A tyrosine on a β-strand of the lipoprotein LppU lies in the middle of the site addressed here by a 64-residue minibinder. Structures and outcomes alike are computed rather than measured, so any effect on binding is a prediction that may not hold.

Target sequence: MIRPATLALGAVLSMVAMSGCQSAPPAEPPGPNYAKIPDQFPDPATTTTAGAEEAPVGSCVKITGKRTNAAMVLTKCESPDATHRIVQRVVEPKDCVRDVDRRYYRNTPAGEWTACLDLYWANPGCLSITDEATRAVPCNDTTAPRRFRATNLVLNAPNGNMCTGYAHPIRRFTICTELVR

Starting binder: MDFRSVYIEKRDLRREIRRHRLRVRRSNRRFKGRPVYEFRQDGRVYYFYLYRDDDDNAIVFQIR

Structure prediction before any mutation:
């Protein structure tokens, strides 16, 4: 005997349990991925093959160490550790599009290369941004100082006057952020 | 020479120098025709040169 639609009595209870809306307690709010810029705003051109294995464009990274001795470590963009995304690779730091959030430079006998980086605003998640470091942290991690989260992506923005956050006036978008707490 | 270099804004480098009380001196090195400066941090010697003619950026690197 099959469960016909007349099991609305039991089906309501069973289907409510299977509805997922109420029984799935994801801490993640629904919302856009502010790290993903729409296709009409493509990444700037990469101009070197040097560093292709160390800094593949499109990859996410975490940056570790003091600002005077930082190291860049590749990570999956889905990783909770990702802090930046490589948007471009060029020879010298001056060749990055000027509104990138950060640059990671190597000068080797085989050649020099620069990874041009934007902050990676995963949703959910926060970046703890201090003068010493940027770390990816849960937004509710009260042990981490200065936790920011992205709240909006403003397209066709020639400056950052619309909100507090990270303006990219050359590429014409702004990531709006807020300090948690 | 294979070494890791860091691109840093001059104001951020100045902040690091002040925060960690780094003693900066001019070295006798030049790089790409630019003067090179040095400091010690965490038992290591670091070098930097001002990257552009507007002097708002630096490259920090180590050598042995």
């Amino acid at each position: 005997m099959i469960r016909p639609a007349t099991l609305a009595l039991g089906a309501v209870l069973s289907m409510v349990a299977m509805s997922g809306c109420q029984s799935a307690p994801p801490a993640e709010p629904p919302g856009p991925n502010y790290a993903k810029i729409p296709d009409q705003f493509p990444d700037p051109a990469t101009t070197t093959t040097a560093g292709a294995e160390e800094a593949p464009v499109g990859s996410c990274v975490k940056i570790t160490g003091k600002r005077t001795n930082a190291a860049m470590v590749l990570t999956k963009c889905e990783s909770p550790d990702a802090t930046h995304r490589i948007v471009q690779r060029v020879v010298e730091p001056k060749d990055c599009v000027r509104d990138v959030d950060r640059r990671y430079y190597r000068n080797t006998p085989a050649g020099e290369w620069t990874a041009c980086l934007d902050l990676y605003w995963a949703n959910p998640g926060c970046l703890s941004i201090t003068d010493e470091a940027t770390r990816a942290v849960p937004c509710n991690d009260t042990t981490a100082p200065r936790r920011f989260r992205a709240t909006n992506l403003v397209l066709n923005a020639p400056n950052g006057n619309m909100c507090t956050g990270y303006a990219h006036p050359i590429r014409r978008f702004t990531i709006c952020t807020e300090l948690v707490r | 020479m294979d070494f890791r270099s860091v691109y840093i804004e001059k104001r951020d480098l100045r902040r690091e120098i002040r925060r960690h009380r780094l003693r900066v001196r001019r070295s006798n090195r030049r790089f790409k025709g630019r003067p090179v400066y040095e400091f010690r941090q965490d038992g290591r010697v670091y070098y930097f040169y001002l990257y552009r003619d507007d002097d708002d950026n630096a490259i920090v690197f180590q050598i042995r």

The binder's first strand runs alongside this tyrosine, target Tyr105, while its helix faces target loops around Thr68 and Asp131. Each variant is built on and compared with the working design, the best so far.

## Variant 1

The changes p.Ser5Gly and p.Ile59Leu alter first- and fourth-strand residues that both rest against target Tyr105. The pair is expected to help and is carried forward. Leu59 keeps that contact, Gly5 forms a backbone hydrogen bond with the tyrosine, and binder Phe3 adds one with target Asn107. Losing the serine side chain may let the strands pair more closely.

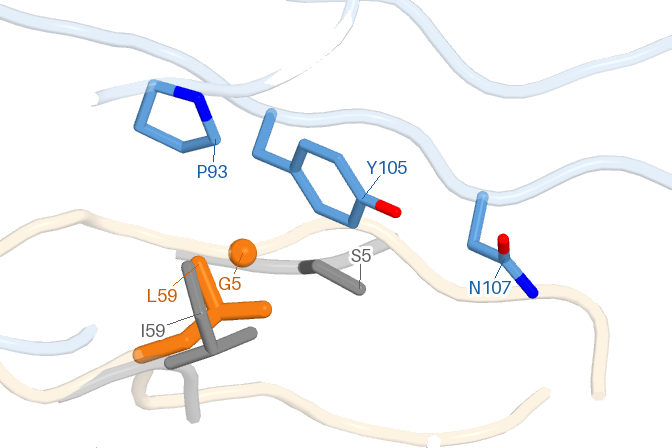
Changes p.Ser5Gly and p.Ile59Leu, with old side chains gray, new ones orange, and target Pro93, Tyr105 and Asn107 blue. Here and below, any dashes link polar atoms that lie close in one sampled model; the text follows the consensus of the predictions, so the two can differ.

## Variant 2

Here p.Phe3Asn replaces a ring lying against target Tyr105 and Asn107, and p.Tyr51Leu replaces a loop residue that grazes target Pro93. This is expected to hurt greatly and is dropped. No reliable pose emerges, so lost packing at position 3 is only a possible cause.

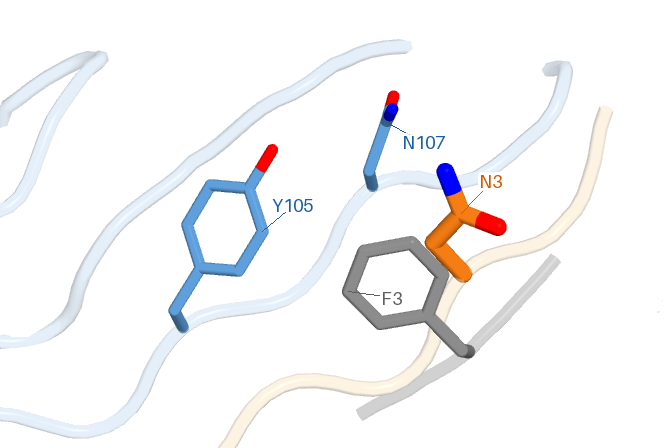
Change p.Phe3Asn beside target Tyr105 and Asn107.

## Variant 3

This variant combines p.Lys32Tyr, p.Tyr46Asn and p.Leu59Ala. The loop lysine forms salt bridges with target Glu92 and Glu112, the third-strand tyrosine hydrogen-bonds to target Asn69, and the leucine touches target Tyr105. Expected to hurt severely, the set is discarded. The binder cannot be placed with confidence; losing charge pairing and packing together may be responsible.

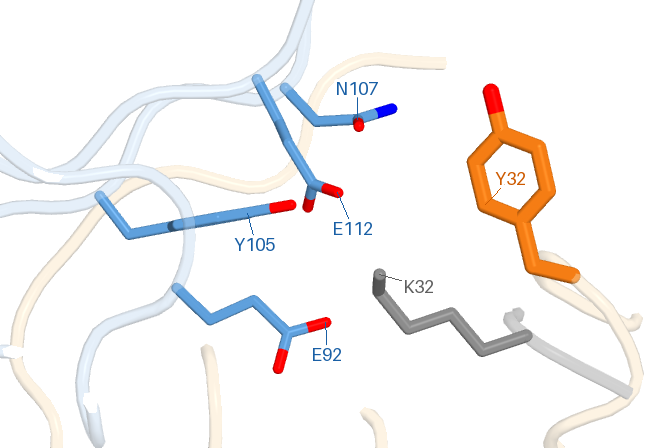
Change p.Lys32Tyr, laid onto the earlier pose, with target Glu92 and Glu112.

## Variant 4

On the first strand, p.Phe3Val replaces the ring against target Tyr105 and Asn107, while p.Arg4Gln replaces an arginine touching target Ala70, Ala71 and Tyr104. Together they are expected to help, and both stay. Val3 preserves the ring's contacts. Gln4 keeps a hydrogen bond to the target's Ala70 backbone, adds one to Tyr104 and lies against Arg106. Valine suits strands, and a neutral amide probably sits more comfortably beside the target arginine.

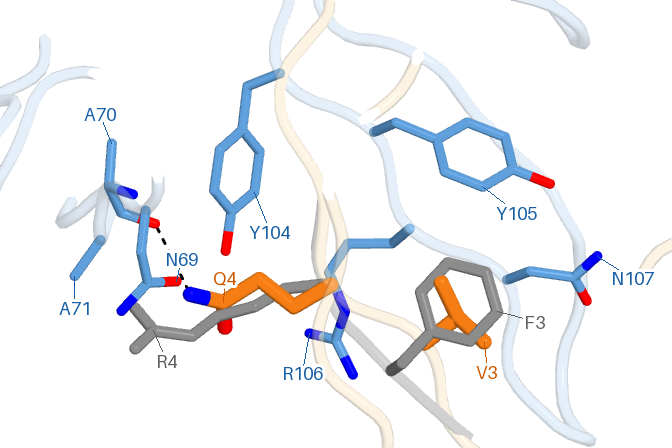
Changes p.Arg4Gln and p.Phe3Val with target Ala70 and Tyr104 through Asn107.

## Variant 5

With p.Val3Asn comes p.Glu16Lys. The valine contacts target Tyr105 and Asn107; the helix glutamate touches target Thr68, near the similarly charged Glu132. The combination is expected to hurt greatly and is set aside. Asn3 retains the backbone bonds but loses the packing, which apparently outweighs any relief of repulsion by Lys16.

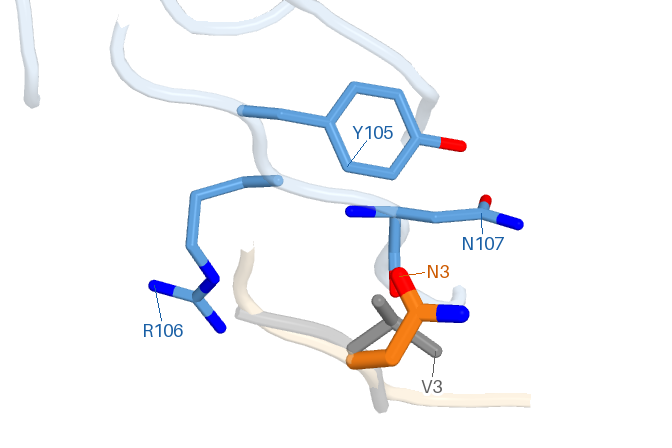
Change p.Val3Asn alongside target Tyr105, Arg106 and Asn107.

## Variant 6

The changes are p.Val3Tyr, p.Ile8Met and p.Phe31Tyr. The valine and the loop phenylalanine both touch target Tyr105, and the isoleucine brushes target Arg67 and Thr68. They are expected to hurt, so the working design stands. Met8 packs more fully and Tyr31 hydrogen-bonds to target Tyr105 and Asn107, but Tyr3 loses the valine's contact with target Tyr105, plausibly the larger effect.

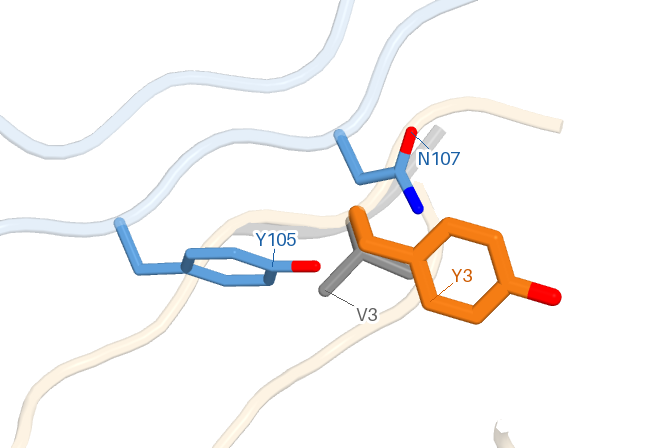
Change p.Val3Tyr near target Tyr105 and Asn107.

## Variant 7

Now p.Phe31Tyr, at the ring against target Tyr105, accompanies p.Glu16His, at the acid near target Thr68 and Glu132. This pairing is expected to help and enters the working design. His16 hydrogen-bonds to target Thr68, and Tyr31 again bonds to target Tyr105 and Asn107. Added hydrogen bonds and reduced repulsion could both contribute.

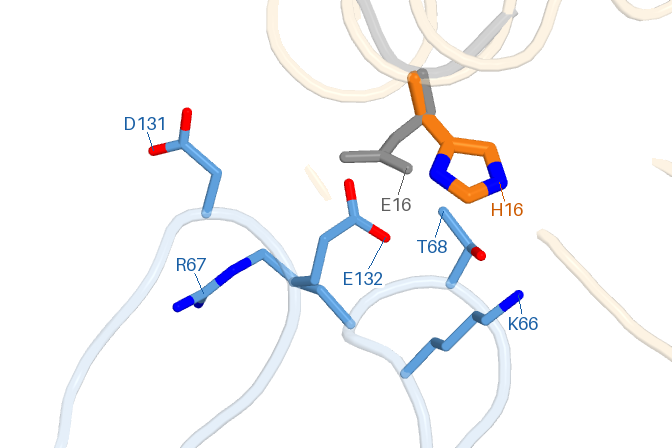
Change p.Glu16His among target Arg67, Thr68, Asp131 and Glu132.

## Variant 8

This variant makes p.His16Tyr, p.Tyr51Asp and p.Leu59Thr. On the target, the histidine bonds to Thr68, the tyrosine skims Pro93 and Lys94, and the leucine meets Tyr105. Little difference is expected, and none is kept. Tyr16 preserves the hydrogen bond, Asp51 reaches target Lys94, and binder Arg34 pairs with target Glu92, perhaps offsetting looser packing by Thr59.

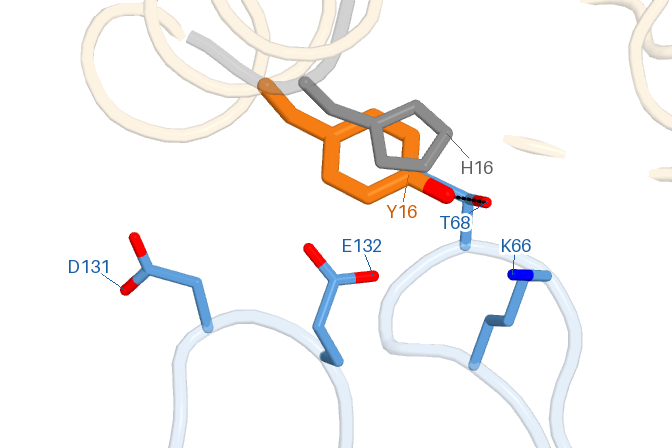
Change p.His16Tyr with target Lys66, Thr68, Asp131 and Glu132.

## Variant 9

Both p.Val3Thr and p.Tyr7Gln fall on the first strand, where the valine contacts target Tyr105 through Asn107 and the tyrosine covers target Pro93, Lys94 and Arg103. They are expected to hurt substantially and are dropped. Thr3 loses the backbone bond to target Arg106 and packing against Asn107, while Gln7 loses target Lys94. Either polar replacement may fit this surface less well.

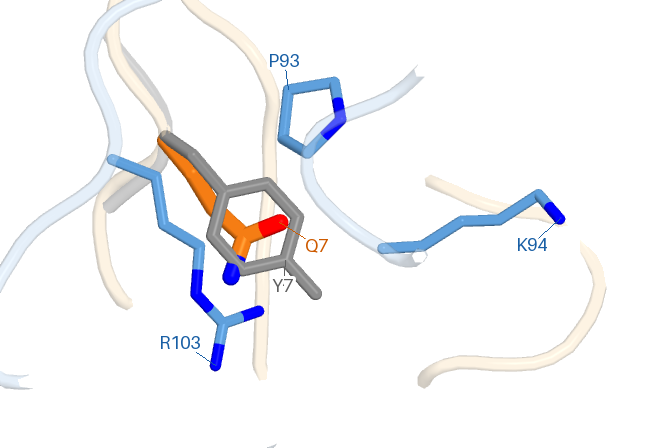
Change p.Tyr7Gln facing target Pro93, Lys94 and Arg103.

## Variant 10

Here p.Gly5Met adds a side chain where the backbone bonds to target Tyr105, and p.Gln41Lys alters a second-strand residue just reaching target Lys66. The variant is expected to hurt greatly and goes no further. Without a dependable pose the reason is uncertain: methionine may crowd the paired strands, or the lysines may repel.

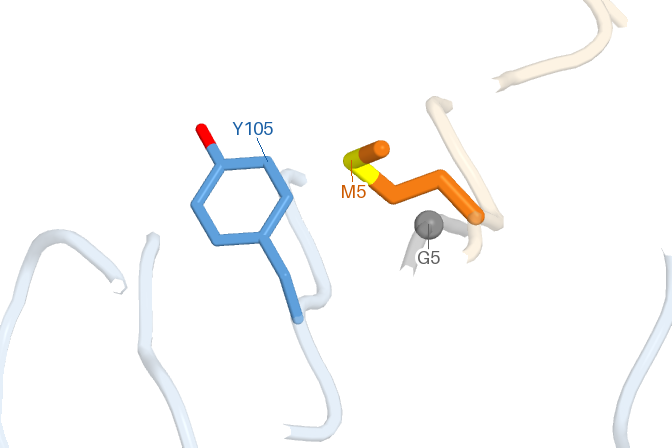
Change p.Gly5Met beside target Tyr105.

## Variant 11

The changes are p.Val3Arg, p.Tyr31Gln and p.Arg44Tyr. The valine and tyrosine both engage target Tyr105 and Asn107; the third-strand arginine has no stable partner. This set is expected to hurt severely and is discarded. Arg3 loses target Tyr105 and Arg106, and neither Gln31 nor Tyr44 holds a contact, suggesting a weakened grip on the target strand.

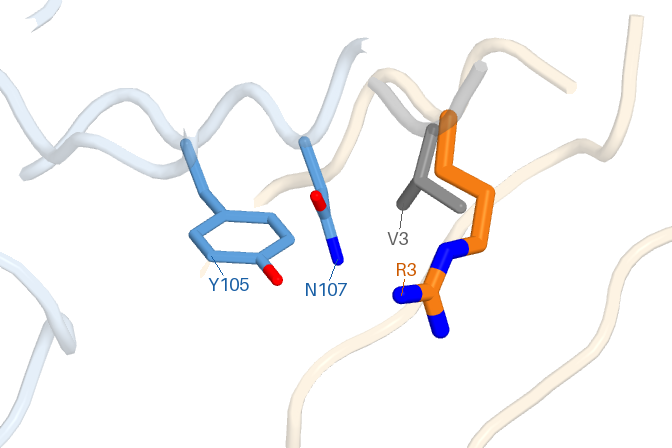
Change p.Val3Arg near target Tyr105 and Asn107.

## Variant 12

Across the binder's sheet come p.Gln41Glu, p.Tyr46Leu and p.Gln62Lys. The glutamines lightly touch target Lys66 and Asn69 respectively, and the tyrosine hydrogen-bonds to that asparagine. The trio is expected to help and is adopted. Glu41 forms a salt bridge with target Lys66 and bonds to Thr68, Leu46 lies against target Thr68 and Asn69, and Lys62 supplies a hydrogen bond to target Asn69. Together they seem to match this loop's charge and shape better.

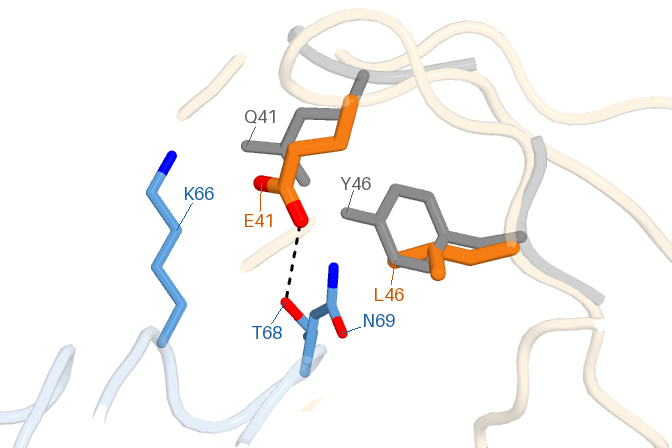
Changes p.Tyr46Leu and p.Gln41Glu with target Lys66, Thr68 and Asn69.

## Variant 13

In the loops, p.Asp2Glu lengthens an acid paired with target Arg106, and p.Tyr51Asp replaces a residue now lacking steady contact. They are expected neither to help nor to hurt, and are left out. Glu2 keeps the salt bridge and touches target Pro109, perhaps balancing a lost bridge between binder Arg15 and target Asp131.

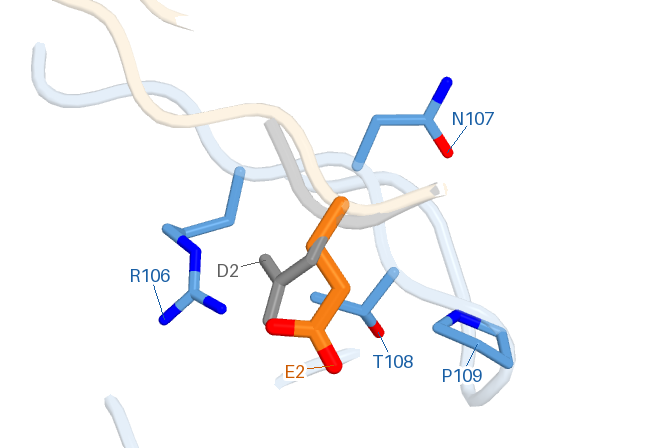
Change p.Asp2Glu beside target Arg106 through Pro109.

## Variant 14

This variant joins p.Arg19Lys and p.His20Met on the helix with p.Arg44Tyr. Arg19 bridges target Asp131 and Glu132, His20 bonds to the latter, and Arg44 grazes target Asn69. No appreciable effect is expected, so the working design remains. The new residues make only glancing contacts; why losing those polar interactions costs so little is unexplained.

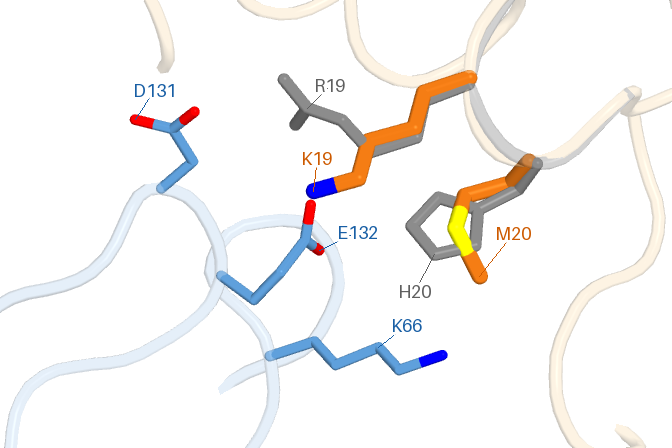
Changes p.Arg19Lys and p.His20Met with target Lys66, Asp131 and Glu132.

## Variant 15

On the second strand, p.Phe39Tyr alters a ring without lasting contact, and p.Glu41Asp shortens the acid engaging target Lys66 and Thr68. Binding is expected to stay about level, and neither is retained. Asp41 keeps the salt bridge but loses the hydrogen bond, while Tyr39 only brushes target Thr68. Charge may matter more than reach at position 41.

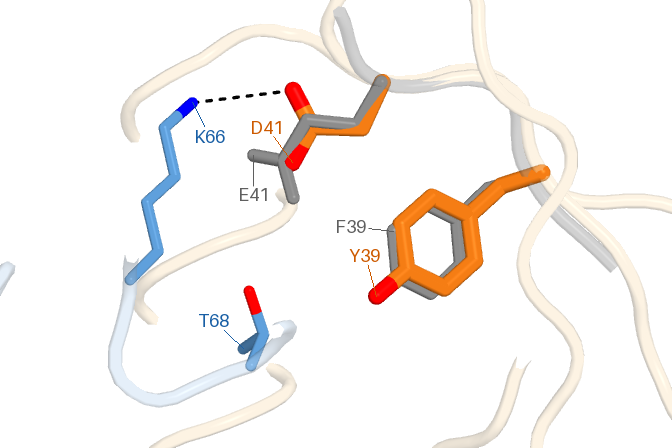
Changes p.Glu41Asp and p.Phe39Tyr near target Lys66 and Thr68.

## The resulting design

Variant 12 is the best overall and is predicted to bind far better than the start, with a confidently modelled interface. It carries p.Phe3Val, p.Arg4Gln, p.Ser5Gly, p.Glu16His, p.Phe31Tyr, p.Gln41Glu, p.Tyr46Leu, p.Ile59Leu and p.Gln62Lys.

Final sequence: MDVQGVYIEKRDLRRHIRRHRLRVRRSNRRYKGRPVYEFREDGRVLYFYLYRDDDDNALVFKIR

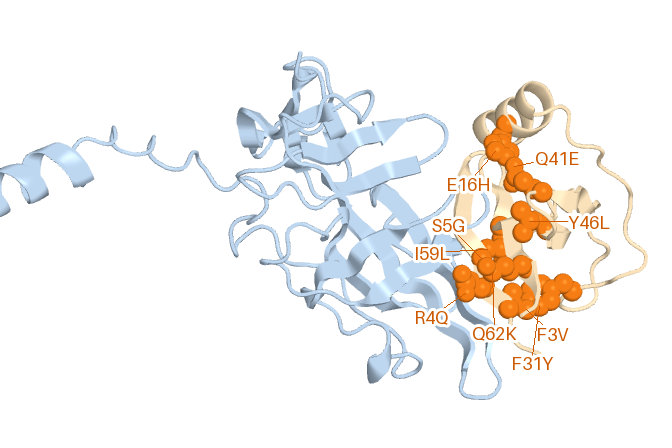
The final complex, with the target pale blue, the binder pale orange, and side chains differing from the start as orange spheres.

## What LppU wants

The predictions favor a binder strand paired with target Arg103 through Asn107, carrying compact, nonpolar valine at 3, neutral glutamine at 4, glycine at 5 and an aromatic ring at 7. Binder Tyr31 and Leu59 flank target Tyr105, and Lys32 meets target Glu92 and Glu112. Against the target loop from Lys66 to Asn69, they favor an acid at 41, leucine at 46, lysine at 62 and an uncharged hydrogen-bonding ring at 16. Positions 19, 20 and 51 appear more tolerant.

Because changes always come in groups, individual preferences remain inferences. The predictions argue against polar or charged residues at 3, bulk at 5, a positive charge at 41, and giving up Tyr7, Tyr31 or Lys32.